The target is a bacterial lactoylglutathione lyase.

Target sequence: MKLGYIVIYVEDVPQVINFYKSAFGFETRFIYEQQGNIDYGELETGDTVLAFASHQLGEMNLQGKYEKVSAKGNPFGYELAFVSDDVNAAYQKAIEAGAISVSEPTEKPWGQTVAYVRAQEGTLIEICNPIPK

Starting nanobody, numbered sequentially along the chain: EVQLLESGGGEVQPGGSLRLSCAASGFDIDRYVMSWYRQAPGKQREWVSHIIPHFFTFYAESVKGRFTISRDNAKNTLYLQMSSLRAEDTAVYYCARQKSTETDTEDVWGQGTLVTVKP

In silico complex, binder last:
């Protein structure tokens, strides 16, 4: 078994996809459009697909039985960690694209630079250096 | 070359079951909306079902609860499991890759497989 997909249910699928592309530089993998509405889309992130679905699709398949992400209040108790060779530049790019700052890039005692932001839909995002092997 | 090849059609009694397969080549089916359509004699081709990657399946009202669309990405194959078949399900069934503005591609159709529901 492998982690194939992360699916985040959001209010505005095209807006969130455009945010993640502008903020983090991901490319579109797949877009589902019906009658001019985009209810589902996917981004390439490496080995795992990052996907976004409308609450309409969440109602259809899950009867809405989940808590909606929101930028108001605290994020849910998980994070997506995106790895960059230049955390300061990646952090600035994310902020310029509309991410919400949580913690500016900080060099940790072990030498890794780490920053935290929230995506526009409210997801907690860590931006960090590669972990040495 | 992009190709779709349907199989699994045949004759079946009312209430019976069939599984249709659609082998795709020249592209990855998990990058497109994949669909089943059917055309009965003297009628227009009608949408039956479609699937988007991994999560969502959609059905015409006439087949909900009786038909199941699925895919096997490792085999690059789309399926339609049909059950509780009725005379009105008699048609040529087509597999399709829907056009995509993202990839600037046109619809692709298979040649079809005949399903006949007989008394």

All structures and binding outcomes described here are computed predictions, not measurements.

What happens when the binder's CDR3 loop takes the replacement E102N?

Prediction: The replacement is computed to be unfavorable. In the starting design, Glu102 rests against target Thr28; with asparagine there, the binder has no reliably predicted placement. The shorter side chain may reach this patch less well. The starting sequence remains the working design.

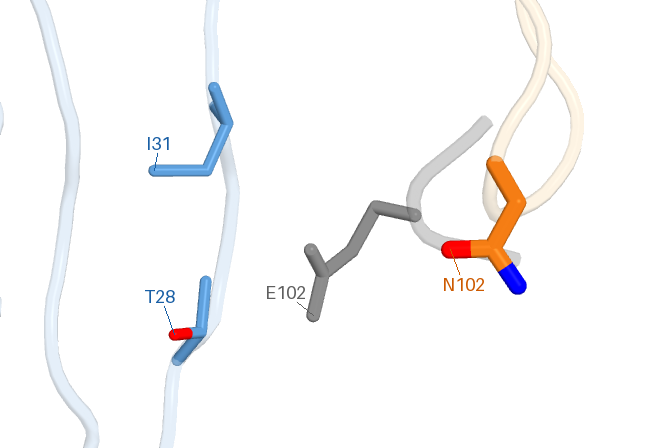
E102N is overlaid on the earlier design's pose near target Thr28 and Ile31, with the old side chain gray, the new one orange and target residues blue. Each close-up shows one of several predicted models, with close polar atoms joined by dashes; the discussion ignores those that don't recur across predictions.

How does Y32L, in the binder's CDR1, fare?

Prediction: This trial is computed to be unfavorable. Binder Tyr32 only grazes target Phe30, so its direct contact does little to explain why the leucine variant's position becomes uncertain. The tyrosine may help support the loop's shape.

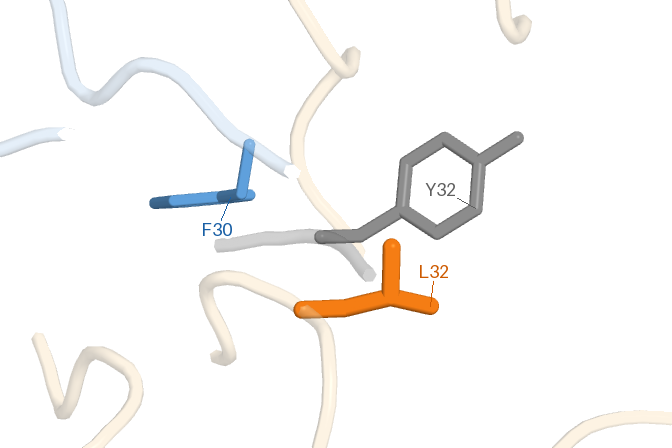
Binder replacement Y32L is shown beside target Phe30.

What if the binder takes Y32F together with F58G in CDR2?

Prediction: The pair is computed to be unfavorable. Binder Phe58 lies against target Tyr32, Leu57 and Met60, and glycine has no side chain to cover them. Y32F removes only a hydroxyl from the ring near target Phe30. No dependable complex emerges, and although losing Phe58 seems the likelier cause, the trial does not separate the two.

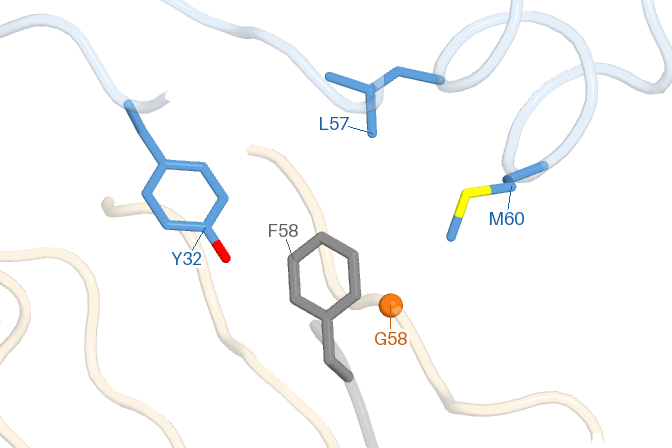
F58G is shown with target Tyr32, Leu57 and Met60.

What comes of combining E102V and T105S in CDR3?

Prediction: Together they are computed to be favorable, and both enter the working design. Binder Val102 keeps the contact with target Thr28 and adds target Ile31, a natural partner for a branched, nonpolar side chain. Binder position 105 has no consistent target contact as threonine or serine. The contacts point toward valine, but neither replacement is tested alone.

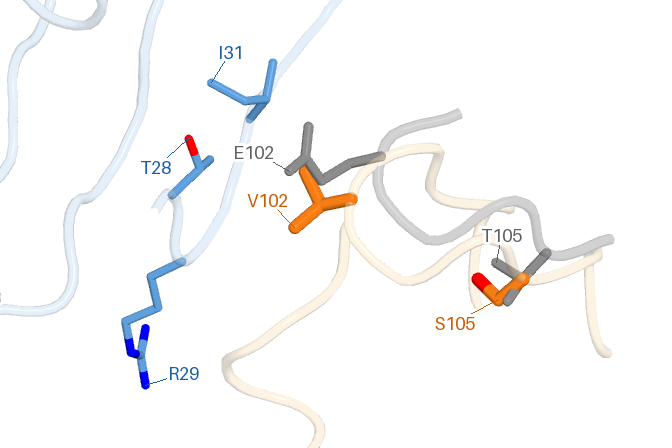
E102V and T105S appear with target Thr28, Arg29 and Ile31.

What does F58R do in CDR2?

Prediction: It is computed to be strongly unfavorable. The binder's phenyl ring, which covers target Tyr32, Leu57 and Met60, gives way to a flexible, positively charged side chain, and the binder can no longer be placed with confidence. This largely nonpolar patch probably offers little compensation for stripping water from a charge.

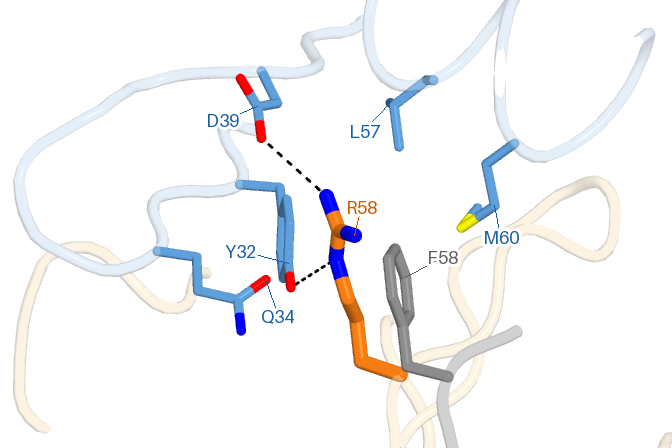
F58R is shown among target Tyr32, Gln34, Asp39, Leu57 and Met60.

How does the design respond to I52V in CDR2?

Prediction: The change is computed to be unfavorable. Binder Val52 touches the same target rings as isoleucine, those of Phe30, Tyr32 and Tyr40, but elsewhere the backbone hydrogen bond between binder Asp30 and target Arg29 disappears. Being one carbon smaller, valine may fill this aromatic cluster less snugly and let the binder shift.

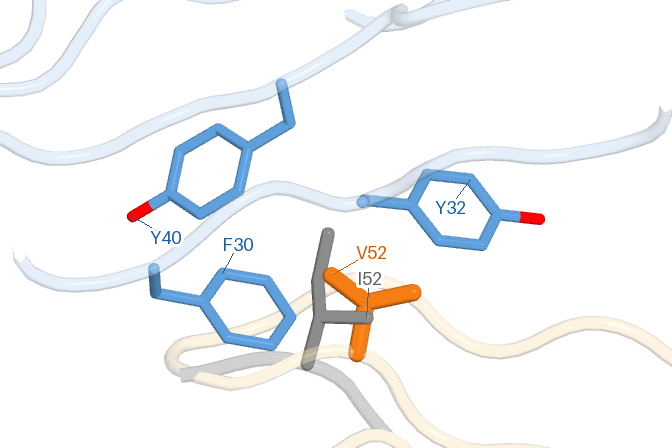
I52V is shown against target Phe30, Tyr32 and Tyr40.

What is the effect of D30Y in CDR1 with F56T in CDR2?

Prediction: This combination is computed to be strongly unfavorable. In the working design, Asp30 forms a salt bridge and a backbone hydrogen bond with target Arg29, while binder Phe56 nestles among target Tyr9, Tyr40, Ala53, Leu57, Met60 and Asn61. The variant has no clear binding arrangement. Tyrosine cannot supply the negative charge, and threonine is too small to stand in for the ring, so either loss could be responsible.

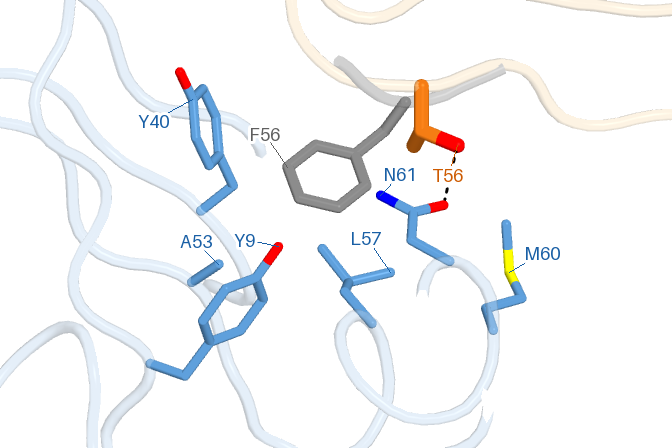
F56T appears with target Tyr9, Tyr40, Ala53, Leu57, Met60 and Asn61.

What happens when R31D reverses a charge in CDR1?

Prediction: The reversal is computed to be strongly unfavorable. Binder Arg31 lies against target Arg29, despite their like charges, and forms a salt bridge with target Glu44. Aspartate might seem a good partner for target Arg29, yet it leaves the complex poorly defined. It probably sacrifices the long side chain's packing while turning attraction to target Glu44 into repulsion.

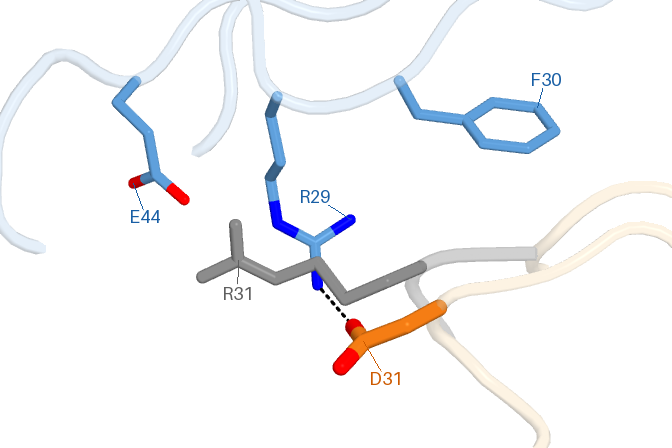
R31D is shown with target Arg29, Phe30 and Glu44.

And if D30Y is paired with F55L in CDR2?

Prediction: These replacements are computed to be strongly unfavorable. Binder Phe55 only brushes target Asn61 in the working design, whereas binder Asp30 holds the salt bridge to target Arg29. The variant yields no trustworthy placement. Both trials containing D30Y fare badly, which casts suspicion on losing that bridge, but each also removes a phenylalanine.

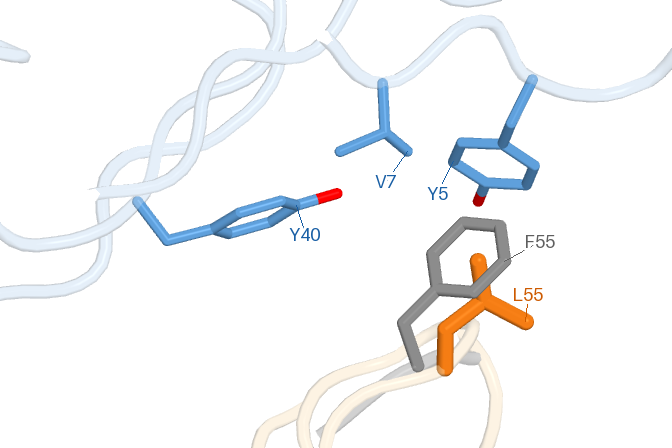
F55L is shown near target Tyr5, Val7 and Tyr40.

What follows from Q98E in CDR3?

Prediction: This replacement is computed to be roughly neutral and is not carried forward. Neither glutamine nor glutamate at binder position 98 makes a lasting contact with the target, which may be why the added charge matters so little.

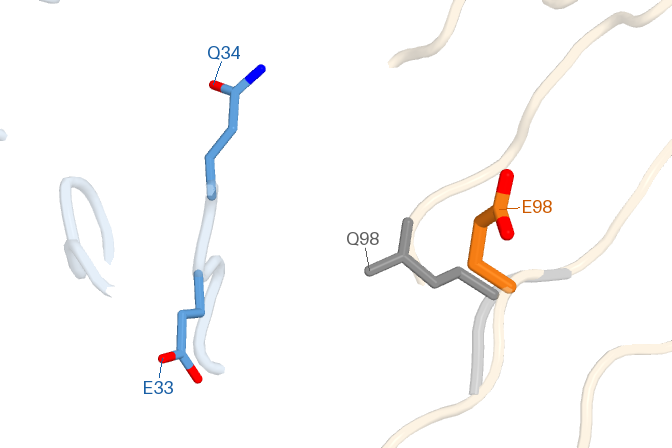
Q98E appears with target Glu33 and Gln34.

How does R31E, with a longer acid than aspartate, fare in CDR1?

Prediction: Glutamate is also computed to be strongly unfavorable. The binder gives up the arginine that leans on target Arg29 and pairs with target Glu44, and its position again becomes uncertain. Extra reach does not rescue an acid here, suggesting that the pairing with target Glu44 outweighs any repulsion between the two arginines.

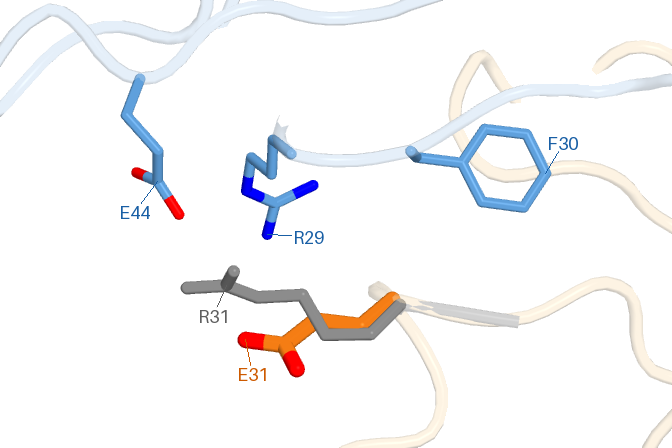
R31E is overlaid on the earlier design's pose beside target Arg29, Phe30 and Glu44.

What do D30E and I52T do together?

Prediction: The trial is computed to be strongly unfavorable, and no convincing complex is predicted. Glutamate keeps the charge of binder Asp30, but its length may disturb the geometry with target Arg29. Threonine puts a smaller, polar side chain where binder Ile52 meets target Phe30, Tyr32 and Tyr40. Since valine there is already a setback, I52T plausibly contributes, though its share is unknown.

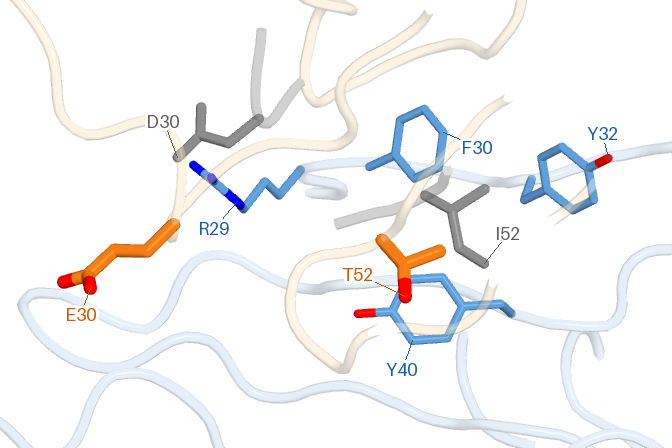
I52T and D30E are shown with target Arg29, Phe30, Tyr32 and Tyr40.

What happens when H54P puts a second proline beside binder Pro53?

Prediction: The replacement is computed to be favorable and joins the working design. Binder His54 rests on target Tyr5; proline keeps that contact and also meets target Tyr40. Proline's nonpolar ring often sits well against aromatic faces, and its restricted backbone may steady this part of CDR2.

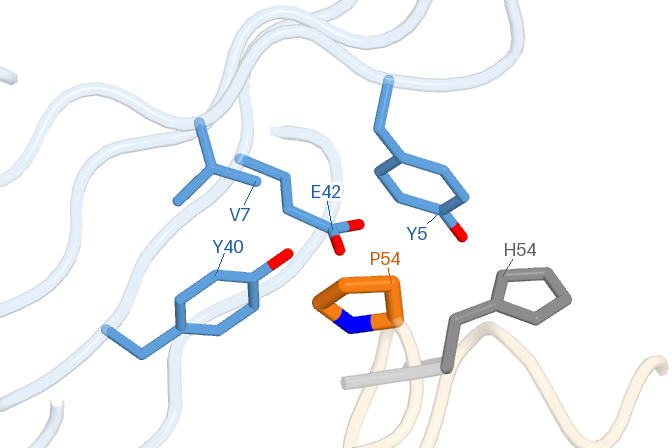
H54P is shown with target Tyr5, Val7, Tyr40 and Glu42.

What is the result of F58D in CDR2?

Prediction: It is computed to be strongly unfavorable. A short acid replaces the binder's ring against target Tyr32, Leu57 and Met60, and the binding arrangement is left unresolved. With both arginine and aspartate faring badly, the patch appears to need nonpolar coverage and to tolerate neither sign of charge.

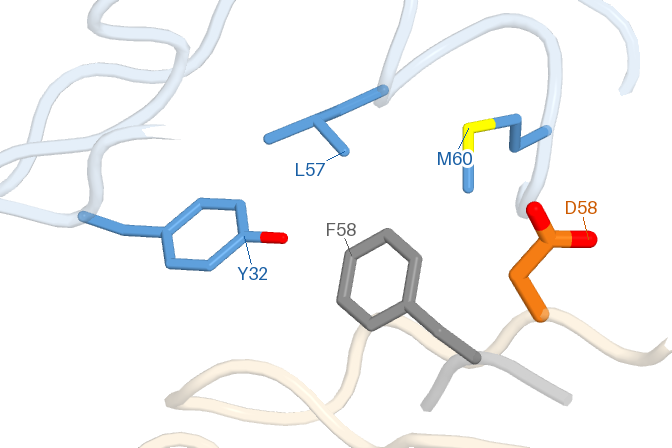
F58D appears beside target Tyr32, Leu57 and Met60.

How does P53G change things in CDR2?

Prediction: Glycine is computed to be favorable, and the working design adopts it. Binder Pro53 contacts target Tyr5, Phe30 and Glu42 and makes a backbone hydrogen bond to target Tyr40, whereas Gly53 only skims target Tyr5, Tyr40 and Glu42. Binder Pro54 also loses its contact with target Tyr40.

The gains lie elsewhere: binder Phe55 settles against target Asn61, binder Phe56 reaches target Ala53, and Arg71 in the binder's framework forms a hydrogen bond with target Tyr5. A smaller, more flexible residue may let its neighbors fit better, even as it gives up contacts of its own.

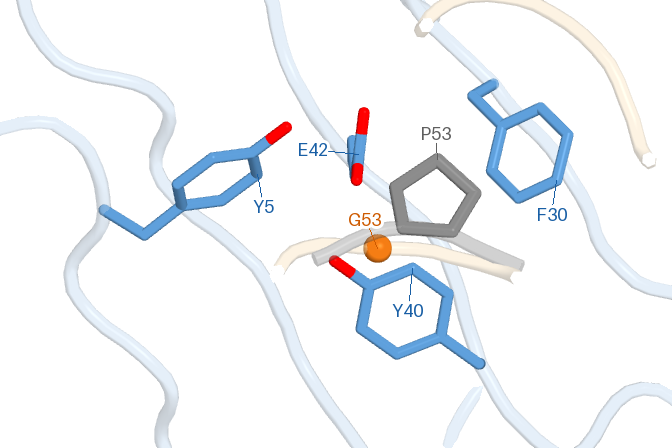
P53G is shown with target Tyr5, Phe30, Tyr40 and Glu42.

With Gly53 in the binder, what does restoring histidine through P54H do?

Prediction: The return to histidine is computed to be unfavorable. Either residue touches target Tyr5, but the variant loses the packing of binder Phe55 against target Asn61 and the hydrogen bond from binder Arg71 to target Tyr5. Proline is thus preferred even without its contact to target Tyr40, which suggests that its value lies in shaping the loop.

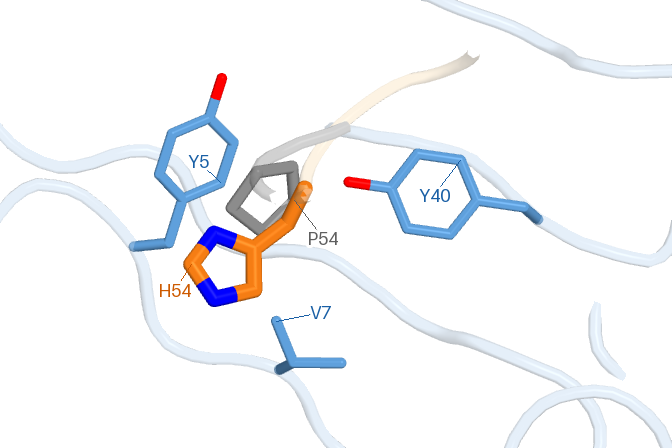
P54H appears with target Tyr5, Val7 and Tyr40.

What comes of V33F in CDR1 alongside F58N in CDR2?

Prediction: The pair is computed to be strongly unfavorable. Binder Phe33 meets target Phe30 and Tyr32 as valine does, while binder Asn58 keeps target Met60 but loses target Tyr32 and Leu57. The hydrogen bond from binder His50 to target Tyr32 disappears, as does the contact of binder Ile52 with target Phe30. Binder Phe55 moves from target Asn61 to target Tyr5 and Val7. Crowding by the new ring, poorer coverage by asparagine, or both could drive this rearrangement.

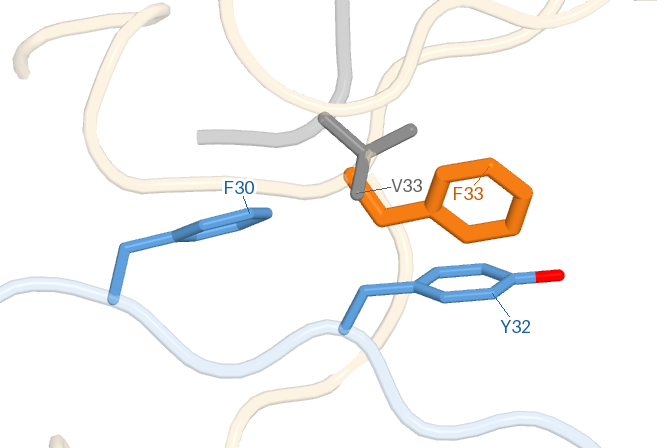
V33F is shown against target Phe30 and Tyr32.

Which design comes out best overall?

The working design carrying P53G, H54P, E102V and T105S is computed to be far more favorable than the start, and its interface is predicted with confidence.

Final sequence: EVQLLESGGGEVQPGGSLRLSCAASGFDIDRYVMSWYRQAPGKQREWVSHIIGPFFTFYAESVKGRFTISRDNAKNTLYLQMSSLRAEDTAVYYCARQKSTVTDSEDVWGQGTLVTVKP

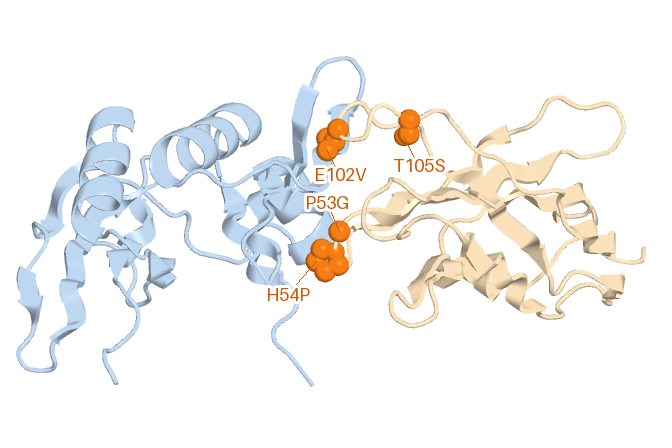
The whole final complex is shown with the target pale blue, the binder pale orange and the side chains that differ from the start as orange spheres.

What does this target want from a binder?

The predictions favor a nonpolar, aromatic core. Binder Phe56 sits among target Tyr9, Tyr40, Ala53, Leu57 and Asn61, and binder Phe58 covers target Tyr32, Leu57 and Met60. The binder's branched Val33 and Ile52 meet target Phe30 and Tyr32, with isoleucine preferred over valine at position 52. Binder Val102 extends the nonpolar contact to target Thr28 and Ile31, although its benefit is seen only alongside T105S.

Around that core, the favored design pairs binder Asp30 with target Arg29 and binder Arg31 with target Glu44, while binder His50 and Arg71 form hydrogen bonds to target Tyr32 and Tyr5, respectively. In CDR2, the predictions prefer a flexible Gly53 followed by a rigid Pro54.

They argue against an acid at binder position 31, leucine at 32 and either charge at 58. Replacing binder Asp30, enlarging Val33 or removing the rings of Phe55 or Phe56 also looks risky, though that evidence comes only from paired replacements.